The target is a DUF3892 domain-containing protein from Bacillales.

Target sequence: MMNNERERFIAAQRNGDGDLTKFQTSSGRVLDYQQALQEVQSGSIAGVNVFKGKDDEMYIRGDADGDPTNNLDQLPQF

Starting nanobody, numbered sequentially along the chain: EVKLVESGGGLVQPGGSLRLSCAASGGTSSYILAGWYRQTPGKQRDLVADILDTGSTNYGDSVKGRFTISRDNTKNTVYLQMNSLKPEDTAVYYCARKVALRGGYYFSLRSYWGQGTQVTVSS

Predicted starting complex, target first:
Amino acid sequence: MMNNERERFIAAQRNGDGDLTKFQTSSGRVLDYQQALQEVQSGSIAGVNVFKGKDDEMYIRGDADGDPTNNLDQLPQF
Amino acid sequence: EVKLVESGGGLVQPGGSLRLSCAASGGTSSYILAGWYRQTPGKQRDLVADILDTGSTNYGDSVKGRFTISRDNTKNTVYLQMNSLKPEDTAVYYCARKVALRGGYYFSLRSYWGQGTQVTVSS
Repeated sequence: MMNNERERFIAAQRNGDGDLTKFQTSSGRVLDYQQALQEVQSGSIAGVNVFKGKDDEMYIRGDADGDPTNNLDQLPQF
Repeated sequence: EVKLVESGGGLVQPGGSLRLSCAASGGTSSYILAGWYRQTPGKQRDLVADILDTGSTNYGDSVKGRFTISRDNTKNTVYLQMNSLKPEDTAVYYCARKVALRGGYYFSLRSYWGQGTQVTVSS
């Protein structure tokens, strides 16, 4: 049968300019951006994916699956 | 600082078409990702489509095949062509640009949002 439900990002910390710096997962873990990136790349976090820009750097975006809770800009602060 | 202004919304019958525009001013055309999002009352913004600085595009399942995101860098403008519109496409449409930030020892994106343009598809 299907795999166990993956974790999700449920909250975020931001710096003084509003830029995302940390994520809180549904199990209570707190990840900095680089740790979050690794977790998303490994498939551990539902609702998000990794993409690469022209700068050859990787970034996190929400999936285009019709679930607005995947929009990282709308995560509540912790 | 980038300022984004959406235009092209309106009232249209089912099966009709609209073209949304998102013009940027007061800044650079530089971005990692530009996108269109939509929001209905009481809900959060949902990703409709995005385009990367590489040119790669991504679409929500409900709009794939009907909507096309594109850009004109000479006008610093990103477009959303919406065809075969349905009542469930009714929403306020927002454009966003996400710009790479290098700070300390991580990379992140700063988001700039427009004010929104209403699209209404009458049933």

All structures and binding effects described here were predicted by computation, and none was measured in a laboratory.

## Mutant 1: R110K

R110K, in CDR3, was predicted to weaken binding relative to the starting nanobody, which remained the working design. Arg110 had formed salt bridges with the target's Asp17 and Asp19, whereas lysine only hydrogen-bonded to the Asp17 backbone. Arginine's broad guanidinium group probably spanned this acidic loop better.

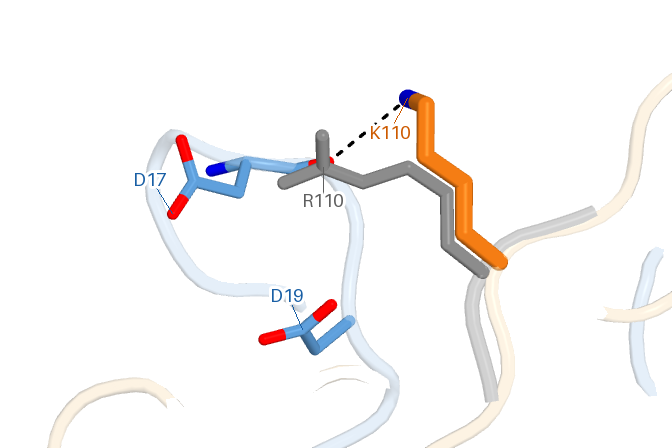
R110K beside Asp17 and Asp19, with the old side chain gray, the new one orange and target residues blue. Dashes in these pictures mark polar contacts in a single prediction; the description keeps to bonds found in a majority of the models.

## Mutant 2: K98P

Predicted binding was much weaker with K98P. Lys98, in CDR3, had made a salt bridge to the target's Asp73. The mutant could not be placed reliably, but proline removes the charge and may also have distorted the base of the loop.

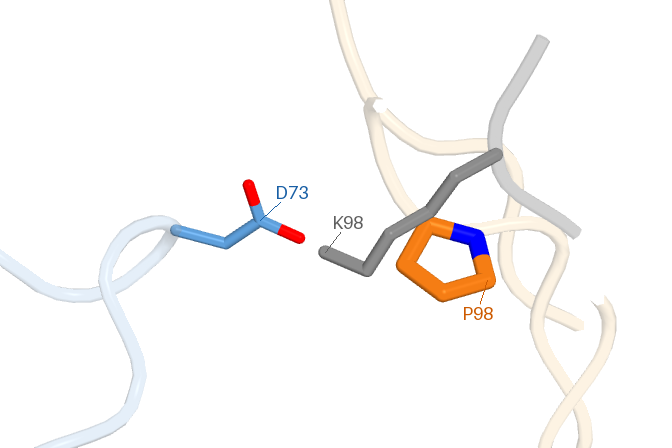
K98P laid onto the earlier design's pose, near target Asp73.

## Mutant 3: K98I

K98I gave weaker predicted binding. Isoleucine lost the salt bridge to target Asp73 and found no lasting partner. New backbone hydrogen bonds, from binder Arg45 to target Asn71 and binder Leu109 to target Leu20, apparently did not make up for the missing charge pair.

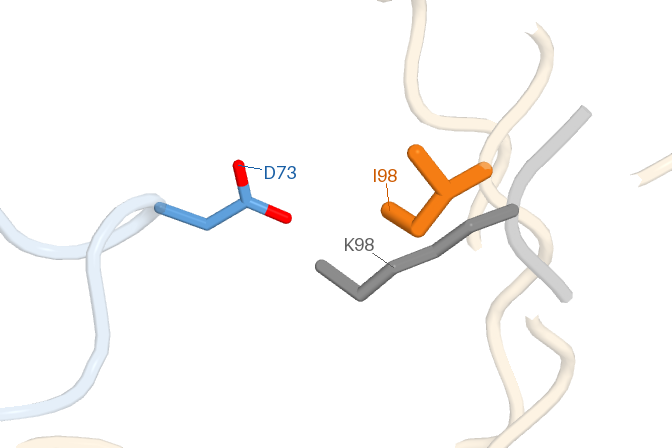
K98I with the target's Asp73.

## Mutant 4: R110S

The CDR3 change R110S was predicted to weaken binding. No dependable model of the complex emerged, though a short, neutral serine could not have reproduced arginine's salt bridges to target Asp17 and Asp19.

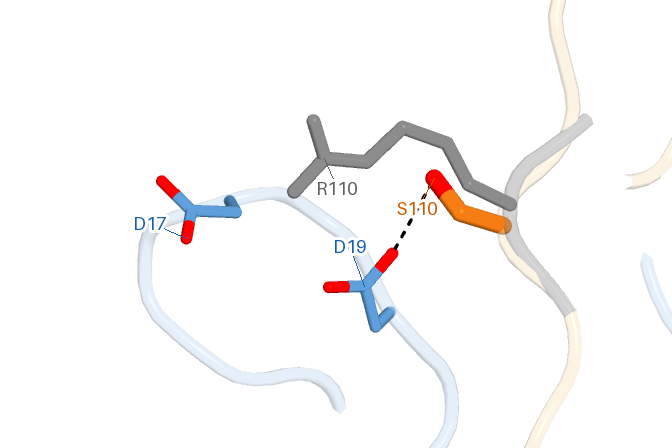
R110S with the target's Asp17 and Asp19.

## Mutant 5: T54Q

T54Q, in CDR2, left predicted binding about the same and was not kept. Threonine had rested against target Gly53 and Lys54, while glutamine retained only the Lys54 contact, suggesting some latitude for polar side chains here.

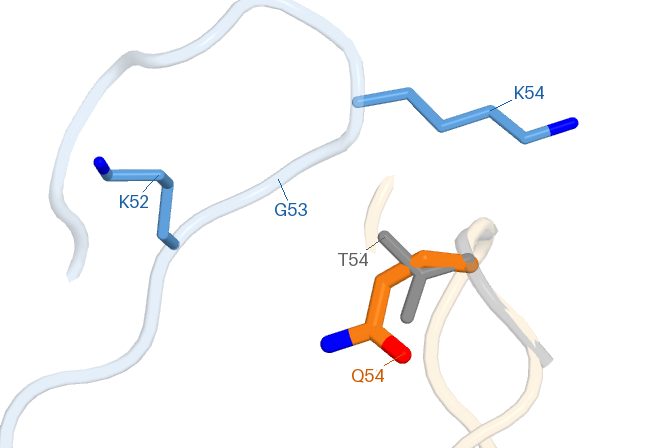
T54Q alongside target Lys52, Gly53 and Lys54.

## Mutant 6: N58S

With N58S, predicted binding was essentially unchanged. Asn58 in CDR2 had lain against target Arg61, which the shorter serine only grazed, and binder Arg110 gained close contact with target Asp19. The asparagine seemed dispensable but stayed in the working design.

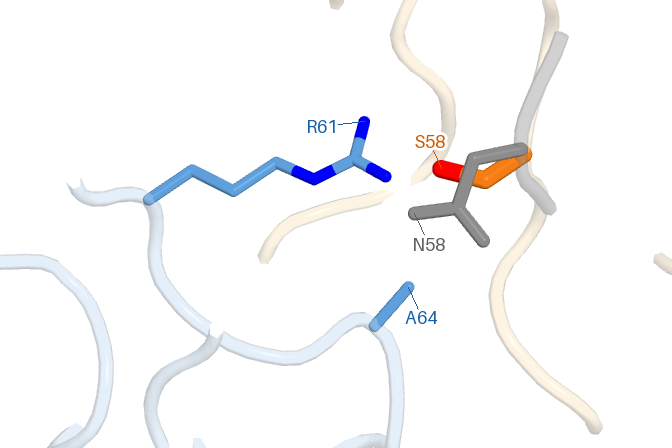
N58S near target Arg61 and Ala64.

## Mutant 7: I32V

The CDR1 change I32V made little difference to predicted binding and was set aside. Like isoleucine, valine sat against target Phe51 and Tyr59, so either branched hydrophobic residue appeared to suit this aromatic patch. Binder Trp113 also gained a hydrogen bond to target Asp73, without evident benefit.

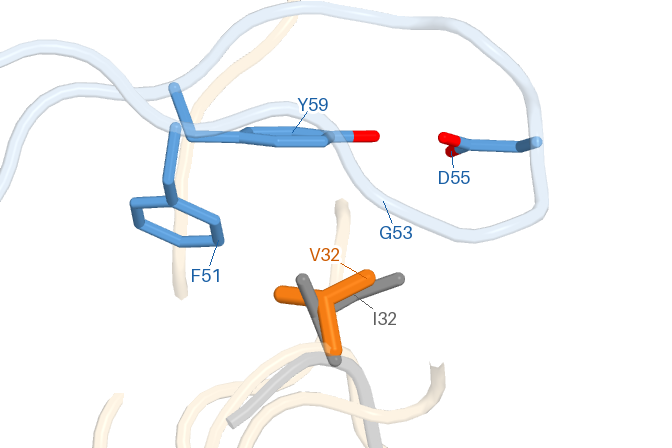
I32V among target Phe51, Gly53, Asp55 and Tyr59.

## Mutant 8: S108T

S108T, in CDR3, was predicted to strengthen binding and entered the working design. Threonine preserved serine's contact with target Tyr33 and added a hydrogen bond to the backbone of target Leu20, perhaps because its methyl group helped orient the hydroxyl. The hydrogen bond from binder Trp113 to target Asp73 appeared here too.

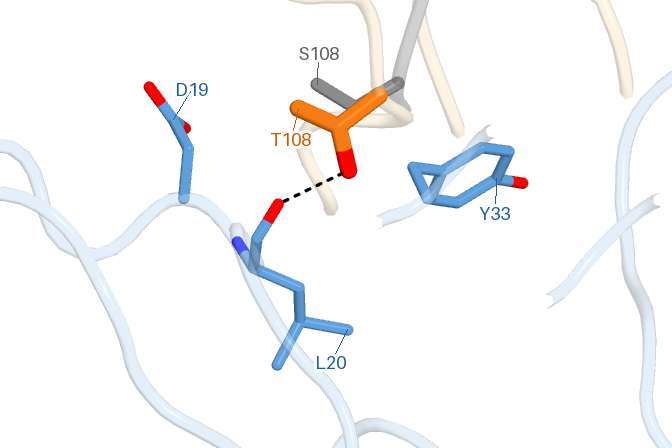
S108T with target Asp19, Leu20 and Tyr33.

## Mutant 9: D53Y

D53Y made predicted binding much weaker. Asp53 in CDR2 had fitted against target Gly53 and Lys54 and hydrogen-bonded to the Lys54 backbone. Tyrosine may have been too bulky for that arrangement, but the mutant's placement was too uncertain to tell.

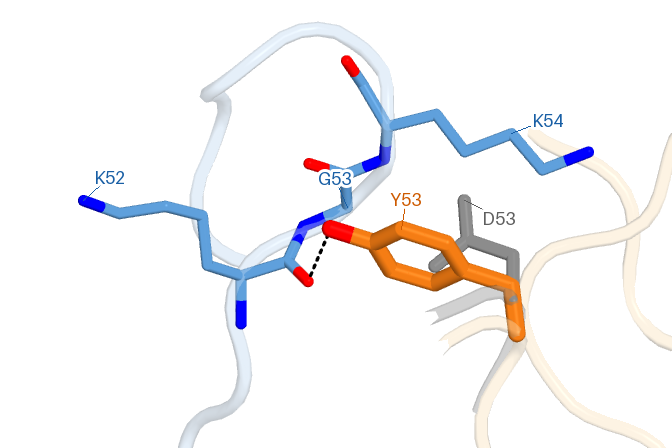
D53Y beside target Lys52, Gly53 and Lys54.

## Mutant 10: D53N

Predicted binding was weaker with D53N. Asparagine kept the contact and backbone hydrogen bond with target Lys54 but no longer lay against Gly53, and binder Trp113 lost its hydrogen bond to target Asp73. Aspartate's negative charge may have helped near the lysine, although no salt bridge was modelled.

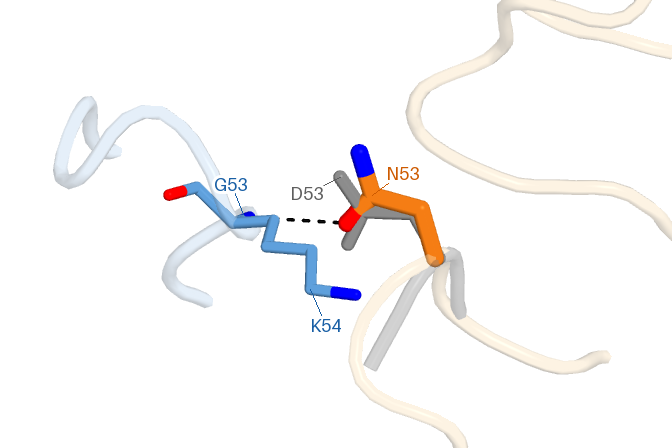
D53N beside target Gly53 and Lys54.

## Mutant 11: R102P

R102P, in CDR3, was predicted to weaken binding. Arginine had hydrogen-bonded to target Tyr59, while proline made no persistent contact. Binder Leu33 also parted from target Arg61, and Trp113 lost its hydrogen bond to target Asp73, so proline may have shifted how the nanobody sat.

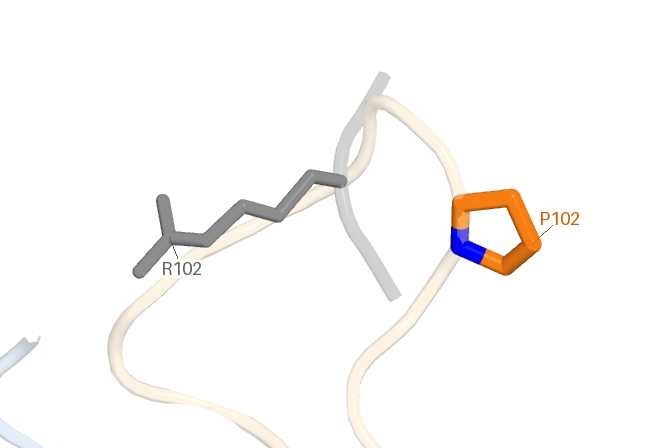
R102P with the old binder laid onto the new pose and no target residue close enough to draw.

## Mutant 12: R110K

On the working design containing Thr108, R110K gave much weaker predicted binding. The salt bridges to target Asp17 and Asp19 again gave way to a hydrogen bond with the Asp17 backbone. Binder Thr108 and Trp113 also lost their hydrogen bonds to the target, suggesting that arginine steadied its neighbours. New contacts from binder Tyr106 to target Tyr33 and Gln34 did not compensate.

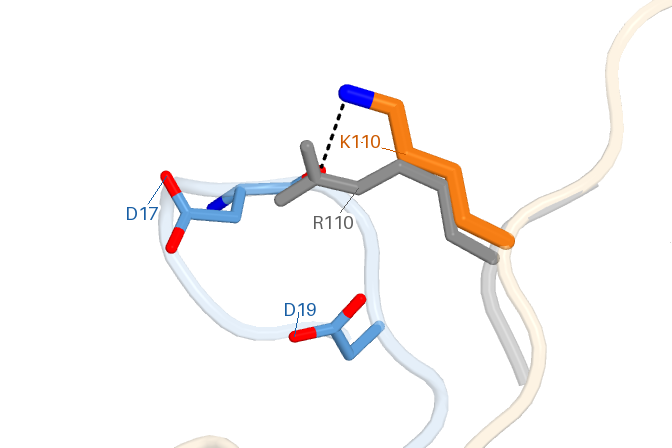
R110K next to target Asp17 and Asp19.

## Mutant 13: L101I

Predicted binding was stronger with L101I, which joined S108T in the working design. Leucine and isoleucine each touched target Asp19, so this CDR3 residue's own contacts did not explain the gain. Binder Thr108 newly settled against target Asp19, and Arg110 against target Asp17, hinting that isoleucine's branching near the backbone improved the loop's fit.

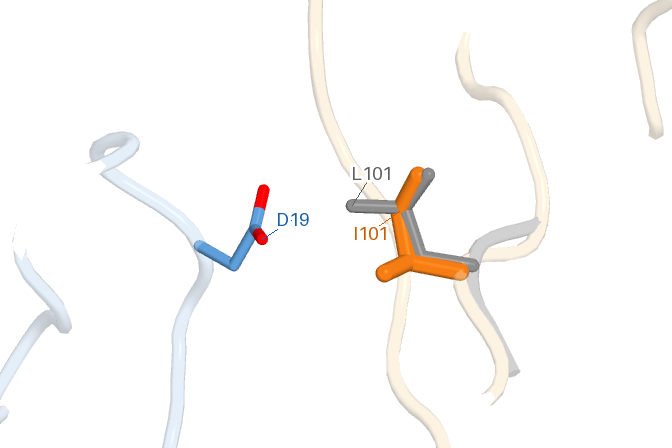
L101I with the target's Asp19.

## Mutant 14: D53Y

Repeated on the updated working design, D53Y was predicted to weaken binding greatly. Tyrosine kept aspartate's contacts and added hydrogen bonds to the backbone of target Lys52 and Gly53. However, binder Thr54 came away from target Gly53 and Lys54, and binder Asn58 from target Arg61. The large ring seemed to fit at the expense of its CDR2 neighbours.

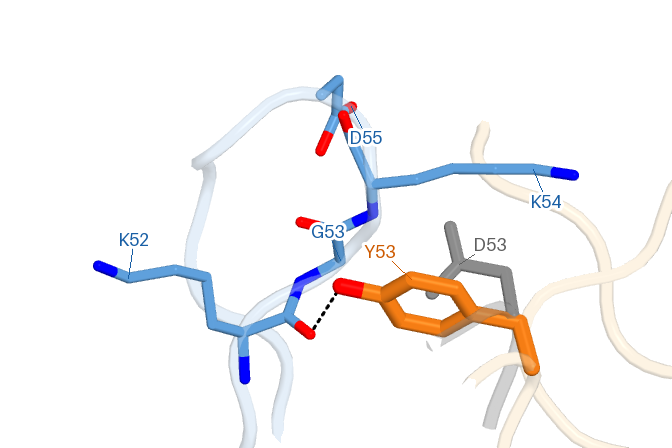
D53Y among target Lys52, Gly53, Lys54 and Asp55.

## Mutant 15: N58P

N58P led to far weaker predicted binding, and the complex could not be modelled with confidence. Serine had given up most of asparagine's contact with target Arg61 at no clear cost, so the likelier problem was proline's constraint on the CDR2 backbone.

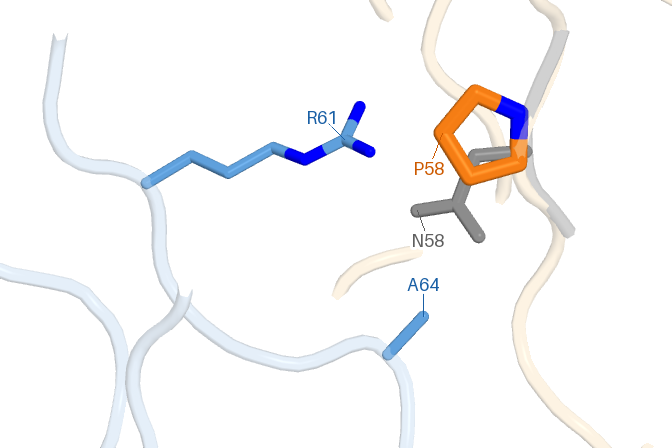
N58P laid onto the earlier design's pose, near target Arg61 and Ala64.

## Mutant 16: R110S

With Ile101 and Thr108 in place, R110S was predicted to weaken binding sharply. Serine offered a hydrogen bond to target Asp19 in place of arginine's salt bridges and close fit with Asp17 and Asp19. Binder Trp113 also lost its hydrogen bond to target Asp73. Taken with the lysine mutants, this suggested a need for arginine's shape as well as its charge.

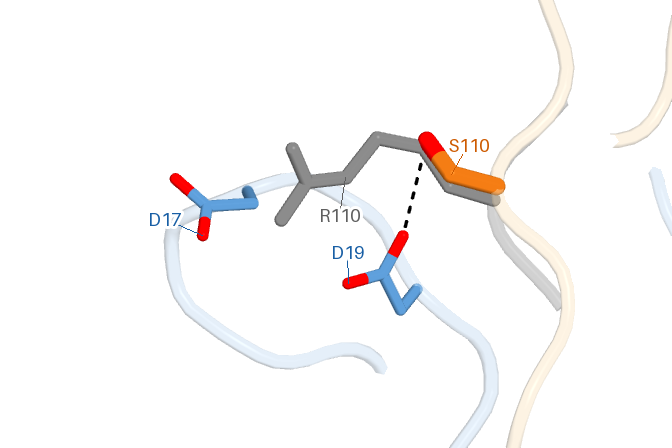
R110S next to target Asp17 and Asp19.

## Mutant 17: T108D

Predicted binding was much weaker after T108D. Aspartate retained the hydrogen bond to the target's Leu20 backbone, but lost threonine's contact with Tyr33 and brought a negative charge close to target Asp19. Repulsion was a plausible cause, since neutral serine and threonine had been accommodated here.

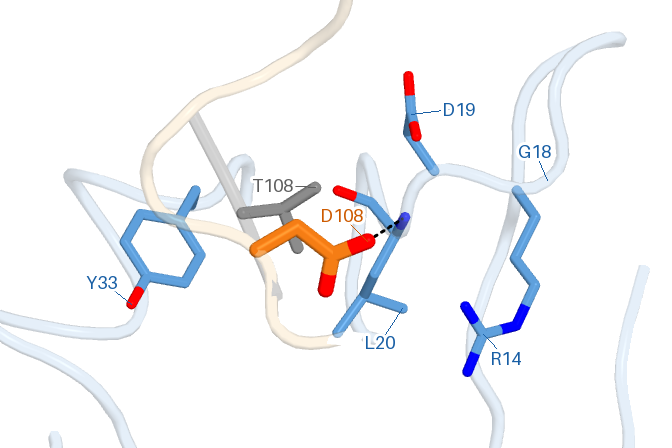
T108D among target Arg14, Gly18, Asp19, Leu20 and Tyr33.

## Mutant 18: Y106R

Y106R, in CDR3, was predicted to weaken binding. Tyrosine had only brushed target Thr21 and Gln34, and arginine made similarly faint contact with Gln34, which explained little. The cost may have been indirect, as binder Arg102 lost a salt bridge it had made with target Asp55 in the working design.

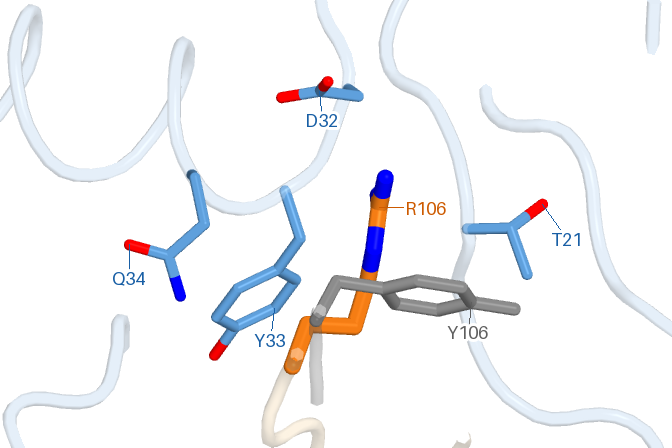
Y106R near target Thr21, Asp32, Tyr33 and Gln34.

## Mutant 19: F107K

F107K was predicted to strengthen binding and was carried forward. Phenylalanine, in CDR3, had leaned on target Glu57 and Tyr59. Lysine lay along the target's Tyr33 and Tyr59, formed a salt bridge with Glu57 and hydrogen-bonded to the Met58 backbone. Its carbon chain probably preserved nonpolar contact while its amine satisfied polar partners that a phenyl ring could not.

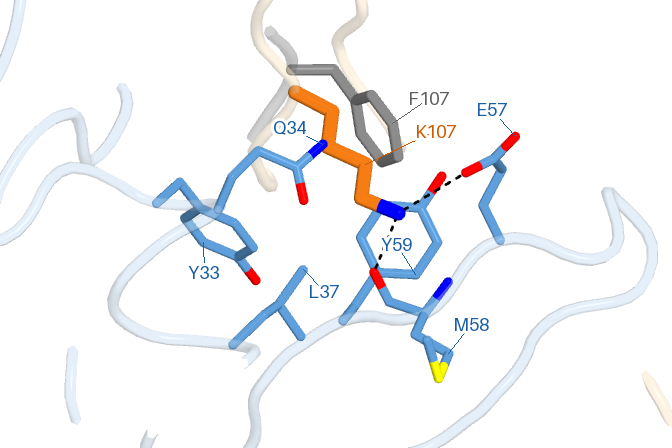
F107K among target Tyr33, Gln34, Leu37, Glu57, Met58 and Tyr59.

## The resulting design

The best design in the series carried L101I/F107K/S108T. Its predicted binding was much stronger than that of the starting nanobody, and its interface was modelled with moderate confidence.

Final sequence: EVKLVESGGGLVQPGGSLRLSCAASGGTSSYILAGWYRQTPGKQRDLVADILDTGSTNYGDSVKGRFTISRDNTKNTVYLQMNSLKPEDTAVYYCARKVAIRGGYYKTLRSYWGQGTQVTVSS

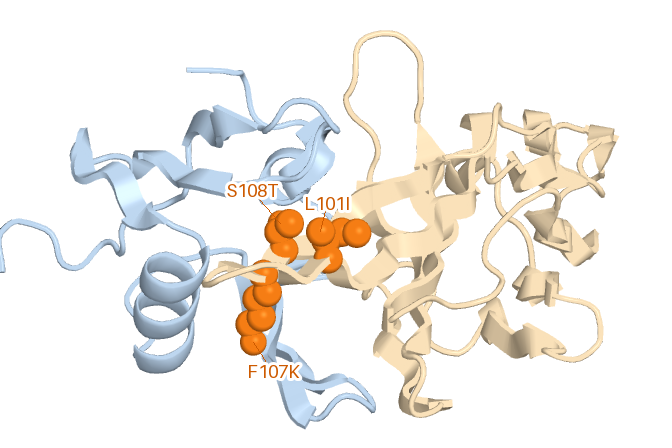
The final complex, with the target pale blue, the binder pale orange and side chains that differ from the start as orange spheres.

## What the predictions favored

The predictions favored basic CDR3 residues facing specific target acids: Lys98 at Asp73, Arg102 and Lys107 at Glu57, and Arg110 at Asp17 and Asp19. Near that aspartate pair, they preferred the β-branched Ile101 and Thr108 to leucine and serine.

Binder Ile32, Leu33, Leu52, Ala100 and Leu109 gave hydrophobic cover to the target's Phe51 and Tyr59 patch, although only position 32 was varied, and it accepted valine. In CDR2, a compact Asp53 best suited target Gly53 and Lys54, while binder positions 54 and 58 tolerated glutamine and serine, respectively. The salt bridge from binder Asp50 to target Arg61 went untested, as did the framework contacts from Gln44 through Leu47 and Trp113.

The predictions argued against proline at binder positions 58, 98 and 102, tyrosine or asparagine at 53, loss of charge at 98, and lysine or serine at 110. They also disfavored poorly placed charge, whether an arginine without an acidic partner at 106 or an aspartate at 108 beside the target's Asp19.